A lysine on a strand of ribosomal protein eL31 from Methanococcus maripaludis stands out in this site, because both chains of an antibody Fv reach it with acidic side chains. Around it, the Fv covers neighbouring strands, acidic loops and a helix bearing several basic residues.

Target: MEEERIYTIPLRDVTNKSPTTKRAPRAIRAIREFLKKHMKSDIVKLDNTINEKVWERSLNKIPAKVRVKVVKEGDVVKATLVE

Starting Fv: VH: QVQLPESGPRLVKPSETLSLTCSVSGESISSSGRDWTWIRQHPGKGLEWIGNIFSKGTTFYSPSLKTRLTISIDTSKNQFYLRLNSATAADTAVYYCARSDVVTIGGKYFEKGLDVWGQGTTVTVSS VL: DIVMTQSPLSLPVTPGEPASISCRSSQSLLDTNGKSELDWYLQKPGQSPQLLIYLASNRFSGVPDRFSGSGSGTYFTLKISRVEAEDVGVYYCMQDFIYPYTFGQGTKVEIK

Structure prediction before any mutation:
Amino acid sequence: MEEERIYTIPLRDVTNKSPTTKRAPRAIRAIREFLKKHMKSDIVKLDNTINEKVWERSLNKIPAKVRVKVVKEGDVVKATLVE
Amino acid sequence: QVQLPESGPRLVKPSETLSLTCSVSGESISSSGRDWTWIRQHPGKGLEWIGNIFSKGTTFYSPSLKTRLTISIDTSKNQFYLRLNSATAADTAVYYCARSDVVTIGGKYFEKGLDVWGQGTTVTVSS
Amino acid sequence: DIVMTQSPLSLPVTPGEPASISCRSSQSLLDTNGKSELDWYLQKPGQSPQLLIYLASNRFSGVPDRFSGSGSGTYFTLKISRVEAEDVGVYYCMQDFIYPYTFGQGTKVEIK
Repeated sequence: MEEERIYTIPLRDVTNKSPTTKRAPRAIRAIREFLKKHMKSDIVKLDNTINEKVWERSLNKIPAKVRVKVVKEGDVVKATLVE
Repeated sequence: QVQLPESGPRLVKPSETLSLTCSVSGESISSSGRDWTWIRQHPGKGLEWIGNIFSKGTTFYSPSLKTRLTISIDTSKNQFYLRLNSATAADTAVYYCARSDVVTIGGKYFEKGLDVWGQGTTVTVSS
Repeated sequence: DIVMTQSPLSLPVTPGEPASISCRSSQSLLDTNGKSELDWYLQKPGQSPQLLIYLASNRFSGVPDRFSGSGSGTYFTLKISRVEAEDVGVYYCMQDFIYPYTFGQGTKVEIK
């Protein structure tokens, strides 16, 4: 059975706790961990739209939040960017 | 064991739709943790991921093909399909279907890559 | 898209000798679970690709133990400890970390 949800994932903790050169990679990890926790899954797959949004400016200028649509099928969570 | 034969027309005219079928045998296409994948290989070139579909219909497509691409599934026939509209000579390739599975390591689930592949079918797009 | 770069692109080998292929990704494939989402495939002449290694270092069922994978993050290596004649073909790395999944260019291994 397909489960579909929308999350707004705040990323300010990444900005506050990360060296500027590591913010974009750590933002991707933070998004994956948020979704593992809230969707109760070990496997999260992100679409490139999320990756492009996080890296849009530079590795040290990440967005304050991202809004994502997620679907869970079996044990796998798949996520895409929502405007 | 599990087999994924591809089938469909070998010759497609430019501007027409390229349509392929992957028939899954040896397991149900609805098996938990599976996703069903199309890959292609242009003559003398490497592998290109096209897209995938889960048994309940969720799809992800390569951005370069997304506007022309539909992947669909029919669980009652144990098949999934590739449709690529507005074919051009650039779509000439060997097309593979493949399956990914999950594995448990230390009590957690992980994807195990593309562990079963079809034999491949050559599609030529020409006048 | 994550770009996967293999080196070398052509690798002539002598049977019985070791071989090594590298793969580099344009962005880290490492998850917080400590695993990197990188696979290795072999396409033997005239055949479909077959899975060798998943999660950077896990050998797929039935793959001989002369094949080993290592690496993490952005740099990965496939090693064959003693090359055999049946090991010829094109080796591909693939990332399955972020859609679209992407392959390296391939490394053609052939007997000298």

The structures and binding effects described here are all computed, and none is measured. Numbering runs sequentially along each chain, with no antibody scheme. Binder residues carry VH or VL, and unlabelled residues are the target's.

The lysine is K45, initially salt-bridged to VH E111 and VL E37. VL covers the helix around R32 and pairs with the backbone of L46 and N48, while VH meets D42, I43, E73 and K78. Each design is built on and compared with the reference, the best so far.

## Design 1: VL 97

VL F97->Y changes a CDR-L3 ring that rests against I28 and R32, with a backbone hydrogen bond to R32. According to the prediction, it binds better than the starting Fv, and it becomes the reference. The contacts are unchanged, so they leave the gain unexplained, though a hydroxyl may suit the polar surroundings of an arginine.

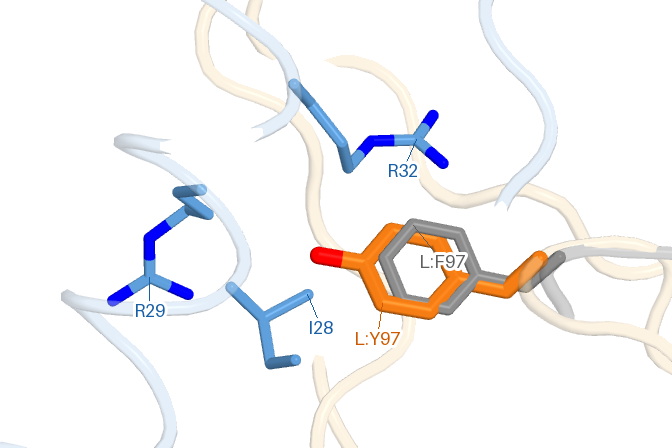
VL F97->Y beside I28, R29 and R32, with the old side chain gray, the new one orange and target residues blue. Dashes in these pictures mark polar contacts in a single prediction; a bond that most other predictions lack is treated as absent in the text.

## Design 2: VL 30 and 98

Here we examine VL L30->I/I98->L, where the leucine grazes R29 and the isoleucine lies against N51. Predicted binding is greatly diminished. No reliable pose emerges, so I can only suspect that moving a side-chain branch spoils the fit at one or both positions.

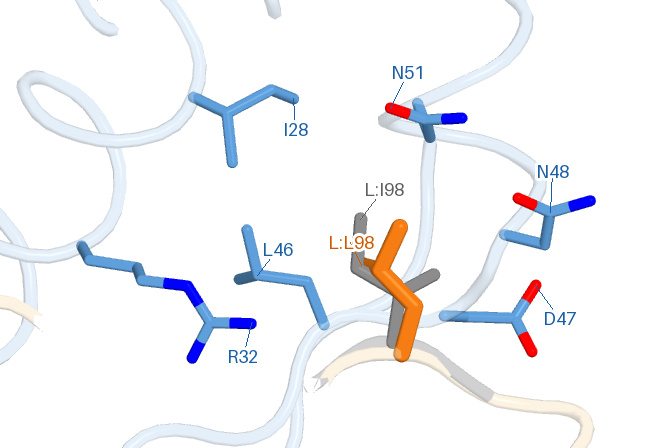
VL I98->L among I28, R32, L46, D47, N48 and N51.

## Design 3: VH 33 and VL 30

VH G33->L/VL L30->F enlarges residues that just reach G74 and R29, respectively. Its computed effect is to reduce binding. VH L33 now meets D75 and VL F30 still only brushes R29, while VL Y99 loses K78 and VL D1 loses its hydrogen bond to N48. The extra bulk may shift how the Fv sits.

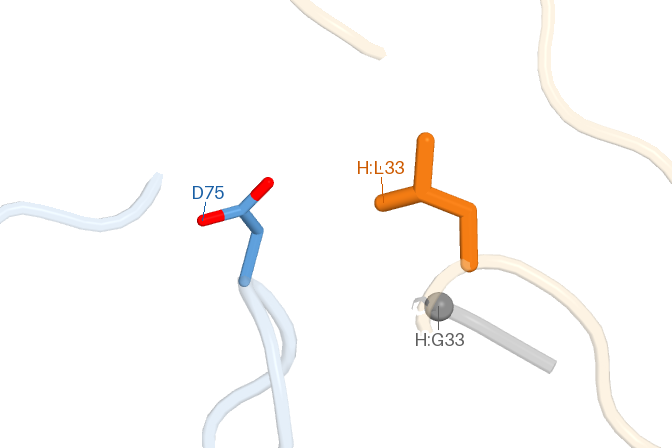
VH G33->L beside D75.

## Design 4: VH 110

VH F110->T replaces a CDR-H3 ring in faint contact with I43. The calculation suggests poorer binding. Threonine is equally peripheral, and VH K108 even gains a salt bridge to D42, so the contacts offer no explanation. Perhaps a large side chain supports the loop.

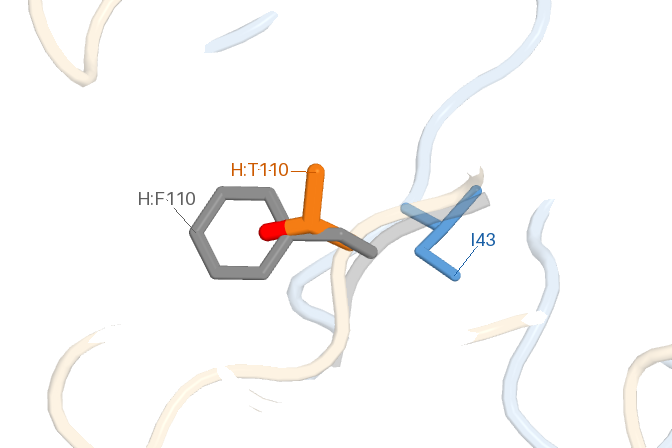
VH F110->T near I43.

## Design 5: VH 32 and VL 99

In VH S32->F/VL Y99->E, the serine skims G74 and D75. The tyrosine lies across K45, D47 and K78, hydrogen-bonds to K78, and pairs backbones with L46 and N48. The changes produce far looser predicted binding, with no dependable pose. Trading that ring for a carboxylate beside D47 is a plausible cause, although the bulky phenylalanine could contribute.

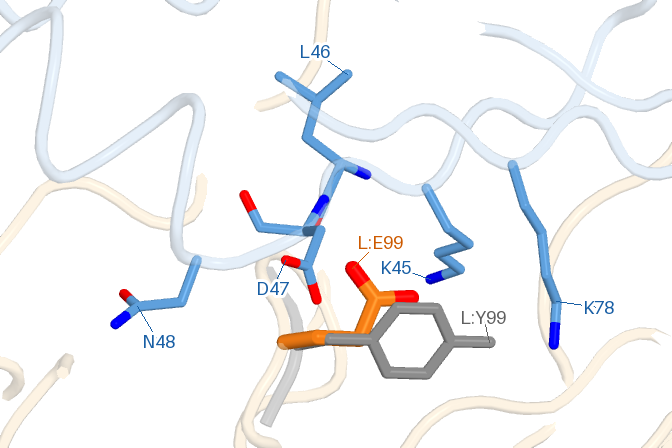
VL Y99->E laid onto the reference pose, with K45, L46, D47, N48 and K78.

## Design 6: VH 109 and VL 37

VH Y109->H/VL E37->L alters a tyrosine that sits against I43 and D75 with a backbone hydrogen bond to D42, and a glutamate salt-bridged to R32 and K45. The variant is predicted to bind better, and both changes carry forward.

Histidine keeps the tyrosine's contacts, while leucine only grazes R32. VL T32 now meets R32 and VL Y101 hydrogen-bonds to K45, though VL Y99 loses K78 and VL D1 loses N48. The salt bridges may have done little to repay the cost of desolvating the glutamate, but neither change can be credited alone.

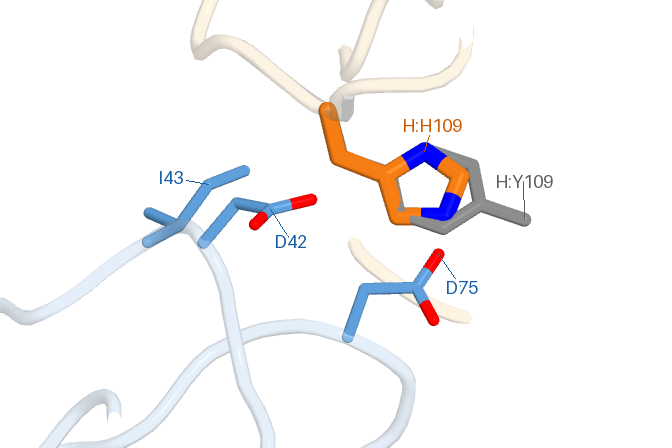
VH Y109->H with D42, I43 and D75.

## Design 7: VL 99 and 101

Next is VL Y99->N/Y101->W. The first tyrosine covers K45 and D47 and pairs with L46 and N48, and the second hydrogen-bonds to K45. Modelled binding is diminished. Asparagine retains L46 and D47 but gives up K45 and N48, and tryptophan loses the bond to K45. Despite new contacts elsewhere, CDR-L3 probably holds this strand less well.

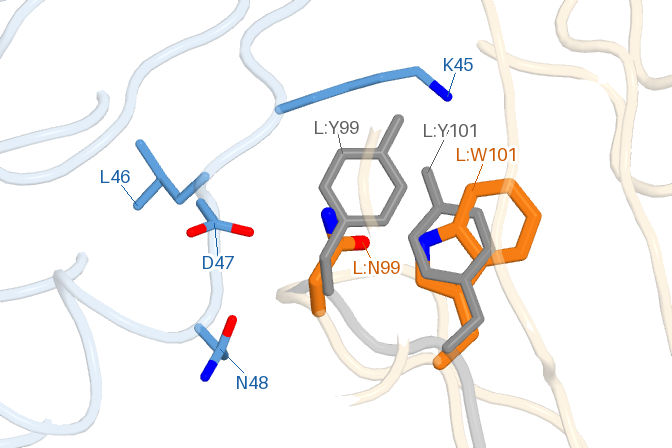
VL Y99->N/Y101->W along K45, L46, D47 and N48.

## Design 8: VH 58 and 110

VH T58->I/F110->R changes a threonine against K78 and the ring that brushes I43. In the prediction, this does essentially nothing to binding, so the reference stays. Isoleucine meets V71, and arginine skims D42 and I43. Arginine's length may supply what threonine lacked at VH 110, or the two changes may cancel.

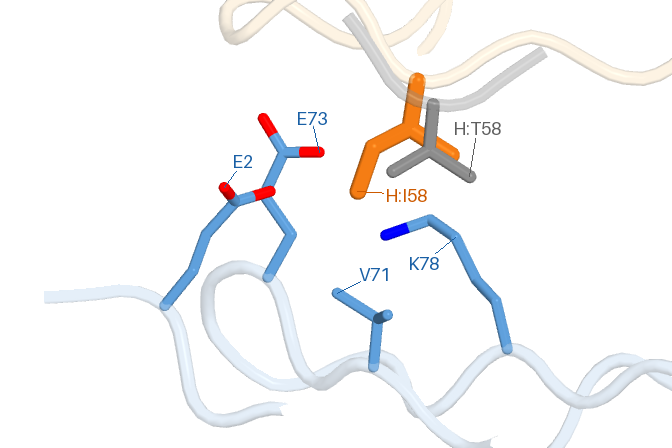
VH T58->I with E2, V71, E73 and K78.

## Design 9: VH 54 and VL 33

VH F54->I/VL N33->Q replaces a CDR-H2 ring lying on E73 and K78 and an asparagine just reaching K36. Modelling suggests much poorer binding. Isoleucine keeps both partners, and glutamine grazes K36 and D42. Although contacts appear elsewhere, VL D31 loses its salt bridge to R32 and VL Y101 its bond to K45. Those losses may matter, and either change could be responsible.

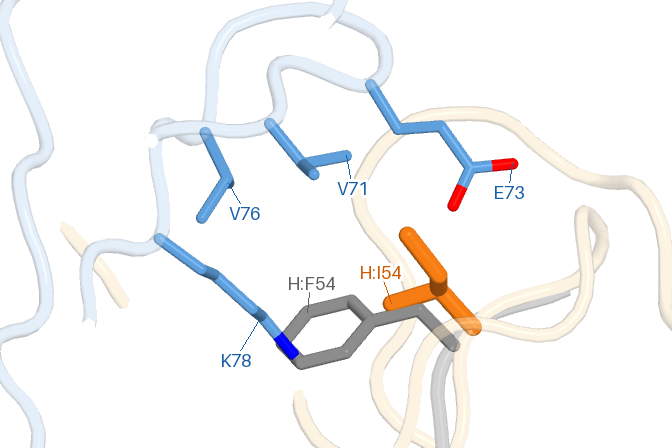
VH F54->I with V71, E73, V76 and K78.

## Design 10: VL 98

VL I98->P changes a side chain now nestled against I28, L46 and N51. It produces far looser computed binding. Proline retains only N51, VL T32 leaves R32, and VL D1 comes near the like-charged E52. Lost hydrophobic packing is the likely cost, perhaps compounded by proline constraining the loop.

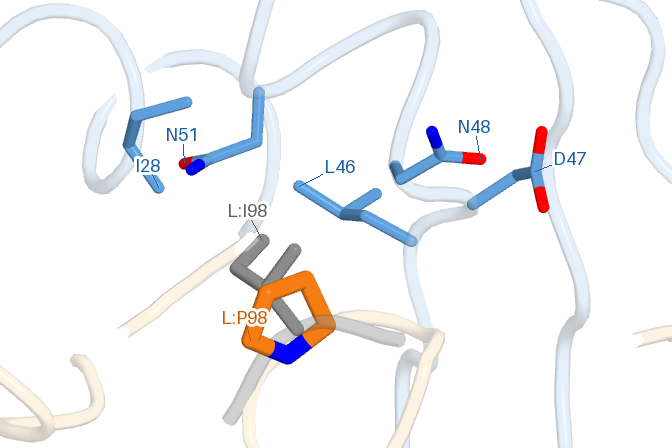
VL I98->P among I28, L46, D47, N48 and N51.

## Design 11: VL 30 and 100

In VL L30->Y/P100->S, the leucine rests on R29 and the proline on N48. The prediction has this variant binding worse than the reference. Both contacts become marginal, and packing is lost from VL T32 to R32 and E33, and from VL Y99 to D47. The original residues may help hold their loops in shape.

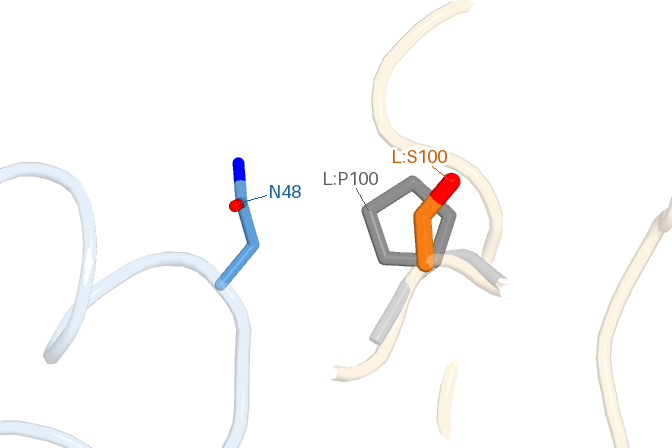
VL P100->S beside N48.

## Design 12: VL 37

Now consider VL L37->S, at a leucine that hardly reaches R32. Binding is expected to diminish. Serine makes no lasting target contact, and VL T32 again leaves R32. Since leucine is also in the design that beat the glutamate version, I infer that nonpolar bulk here helps position CDR-L1.

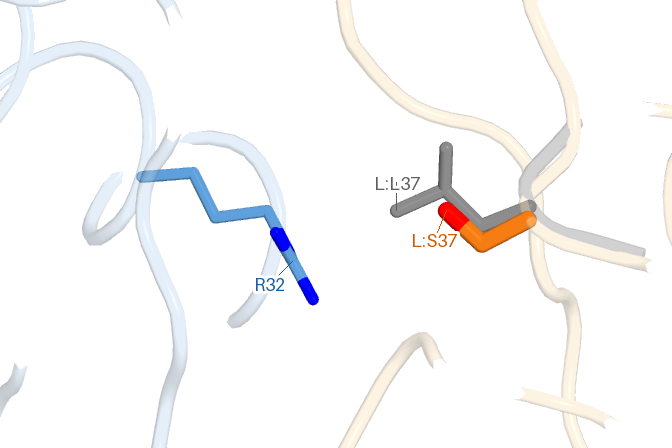
VL L37->S near R32.

## Design 13: VH 54 and 111

VH F54->N/E111->N replaces the ring on E73 and K78 and a glutamate salt-bridged to K45. The modelled effect is to improve binding, and this becomes the reference.

VH N54 keeps E73, while VH N111 only brushes I43 and K45. VH G33 gains a backbone hydrogen bond to E73, VH D35 a salt bridge to K78, and VL I98 contact with N48. A small polar residue at VH 54 may suit this charged patch better than phenylalanine or isoleucine, though its effect is never isolated.

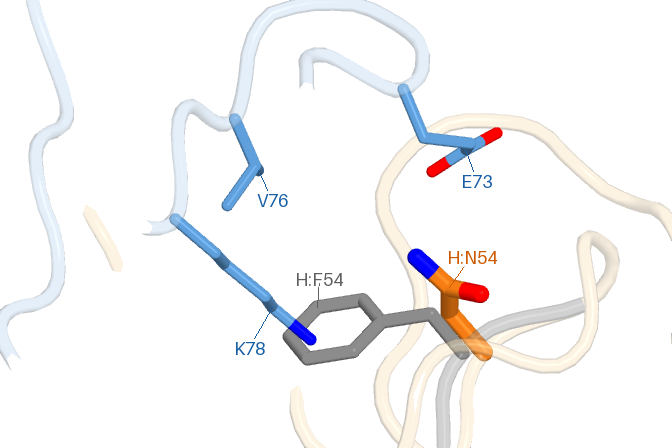
VH F54->N with E73, V76 and K78.

## Design 14: VL 97

VL Y97->W enlarges the ring against I28 and R32. The calculation points to poorer binding. Tryptophan adds R29, and K45 trades its salt bridge with VH D35 for one with VL D96, while VL T32 loses K36 and VL I98 loses L46. The indole seems to gain contact at its neighbours' expense.

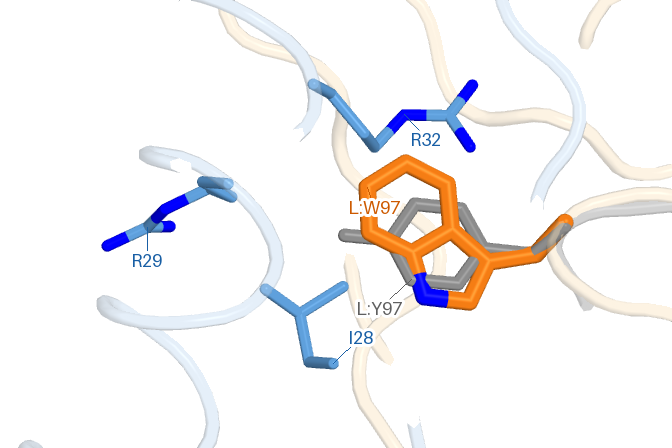
VL Y97->W beside I28, R29 and R32.

## Design 15: VH 108

VH K108->R changes a lysine lying against D42. Predicted binding is about equivalent, and the change is not kept. Arginine adds a salt bridge to D42, which may be too solvent-exposed to count for much.

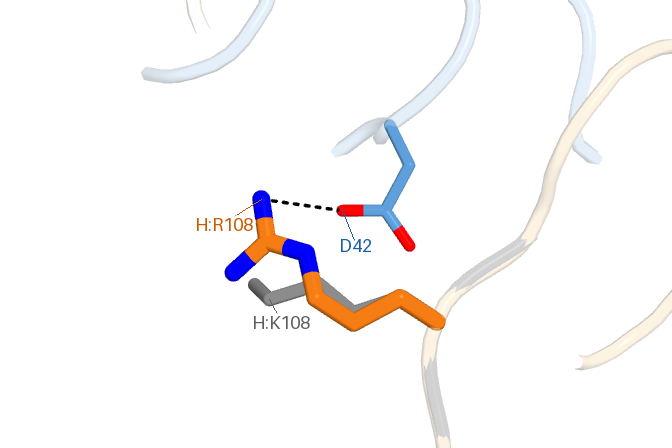
VH K108->R beside D42.

## The resulting Fv

The best overall is design 13, carrying VH F54->N/Y109->H/E111->N and VL E37->L/F97->Y. It is predicted to bind far better than the start, with a confidently modelled interface.

Final Fv: VH: QVQLPESGPRLVKPSETLSLTCSVSGESISSSGRDWTWIRQHPGKGLEWIGNINSKGTTFYSPSLKTRLTISIDTSKNQFYLRLNSATAADTAVYYCARSDVVTIGGKHFNKGLDVWGQGTTVTVSS VL: DIVMTQSPLSLPVTPGEPASISCRSSQSLLDTNGKSLLDWYLQKPGQSPQLLIYLASNRFSGVPDRFSGSGSGTYFTLKISRVEAEDVGVYYCMQDYIYPYTFGQGTKVEIK

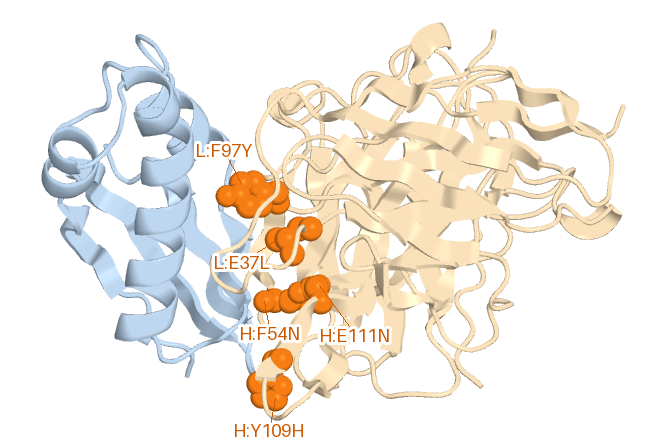
The final complex, with the target pale blue, the binder pale orange and side chains that differ from the start as orange spheres.

The predictions favor a binder anchored by CDR-L3: tyrosine at VL 97 against I28 and R32, isoleucine at VL 98 against L46, tyrosine at VL 99 lying over K45 and D47 with its backbone paired to the target, and proline at VL 100 on N48. Acidic VL D31 answers R32 and K36, with polar VL T32 alongside and leucines at VL 30 and 37 in apparent support. Acidic VH D35 serves K45 and K78, aromatic VH F60 covers D47 and K78, and polar VH N54 and VH H109 meet E73 and D75, respectively.

They disfavor tryptophan at VL 97, proline at VL 98, small polar residues at VL 37 or VH 110, and designs that replace VL Y99. Salt bridges alone are a poor guide: predicted binding improves in both designs that remove a glutamate from K45, and stays level when a bridge to D42 is added at VH 108 by arginine.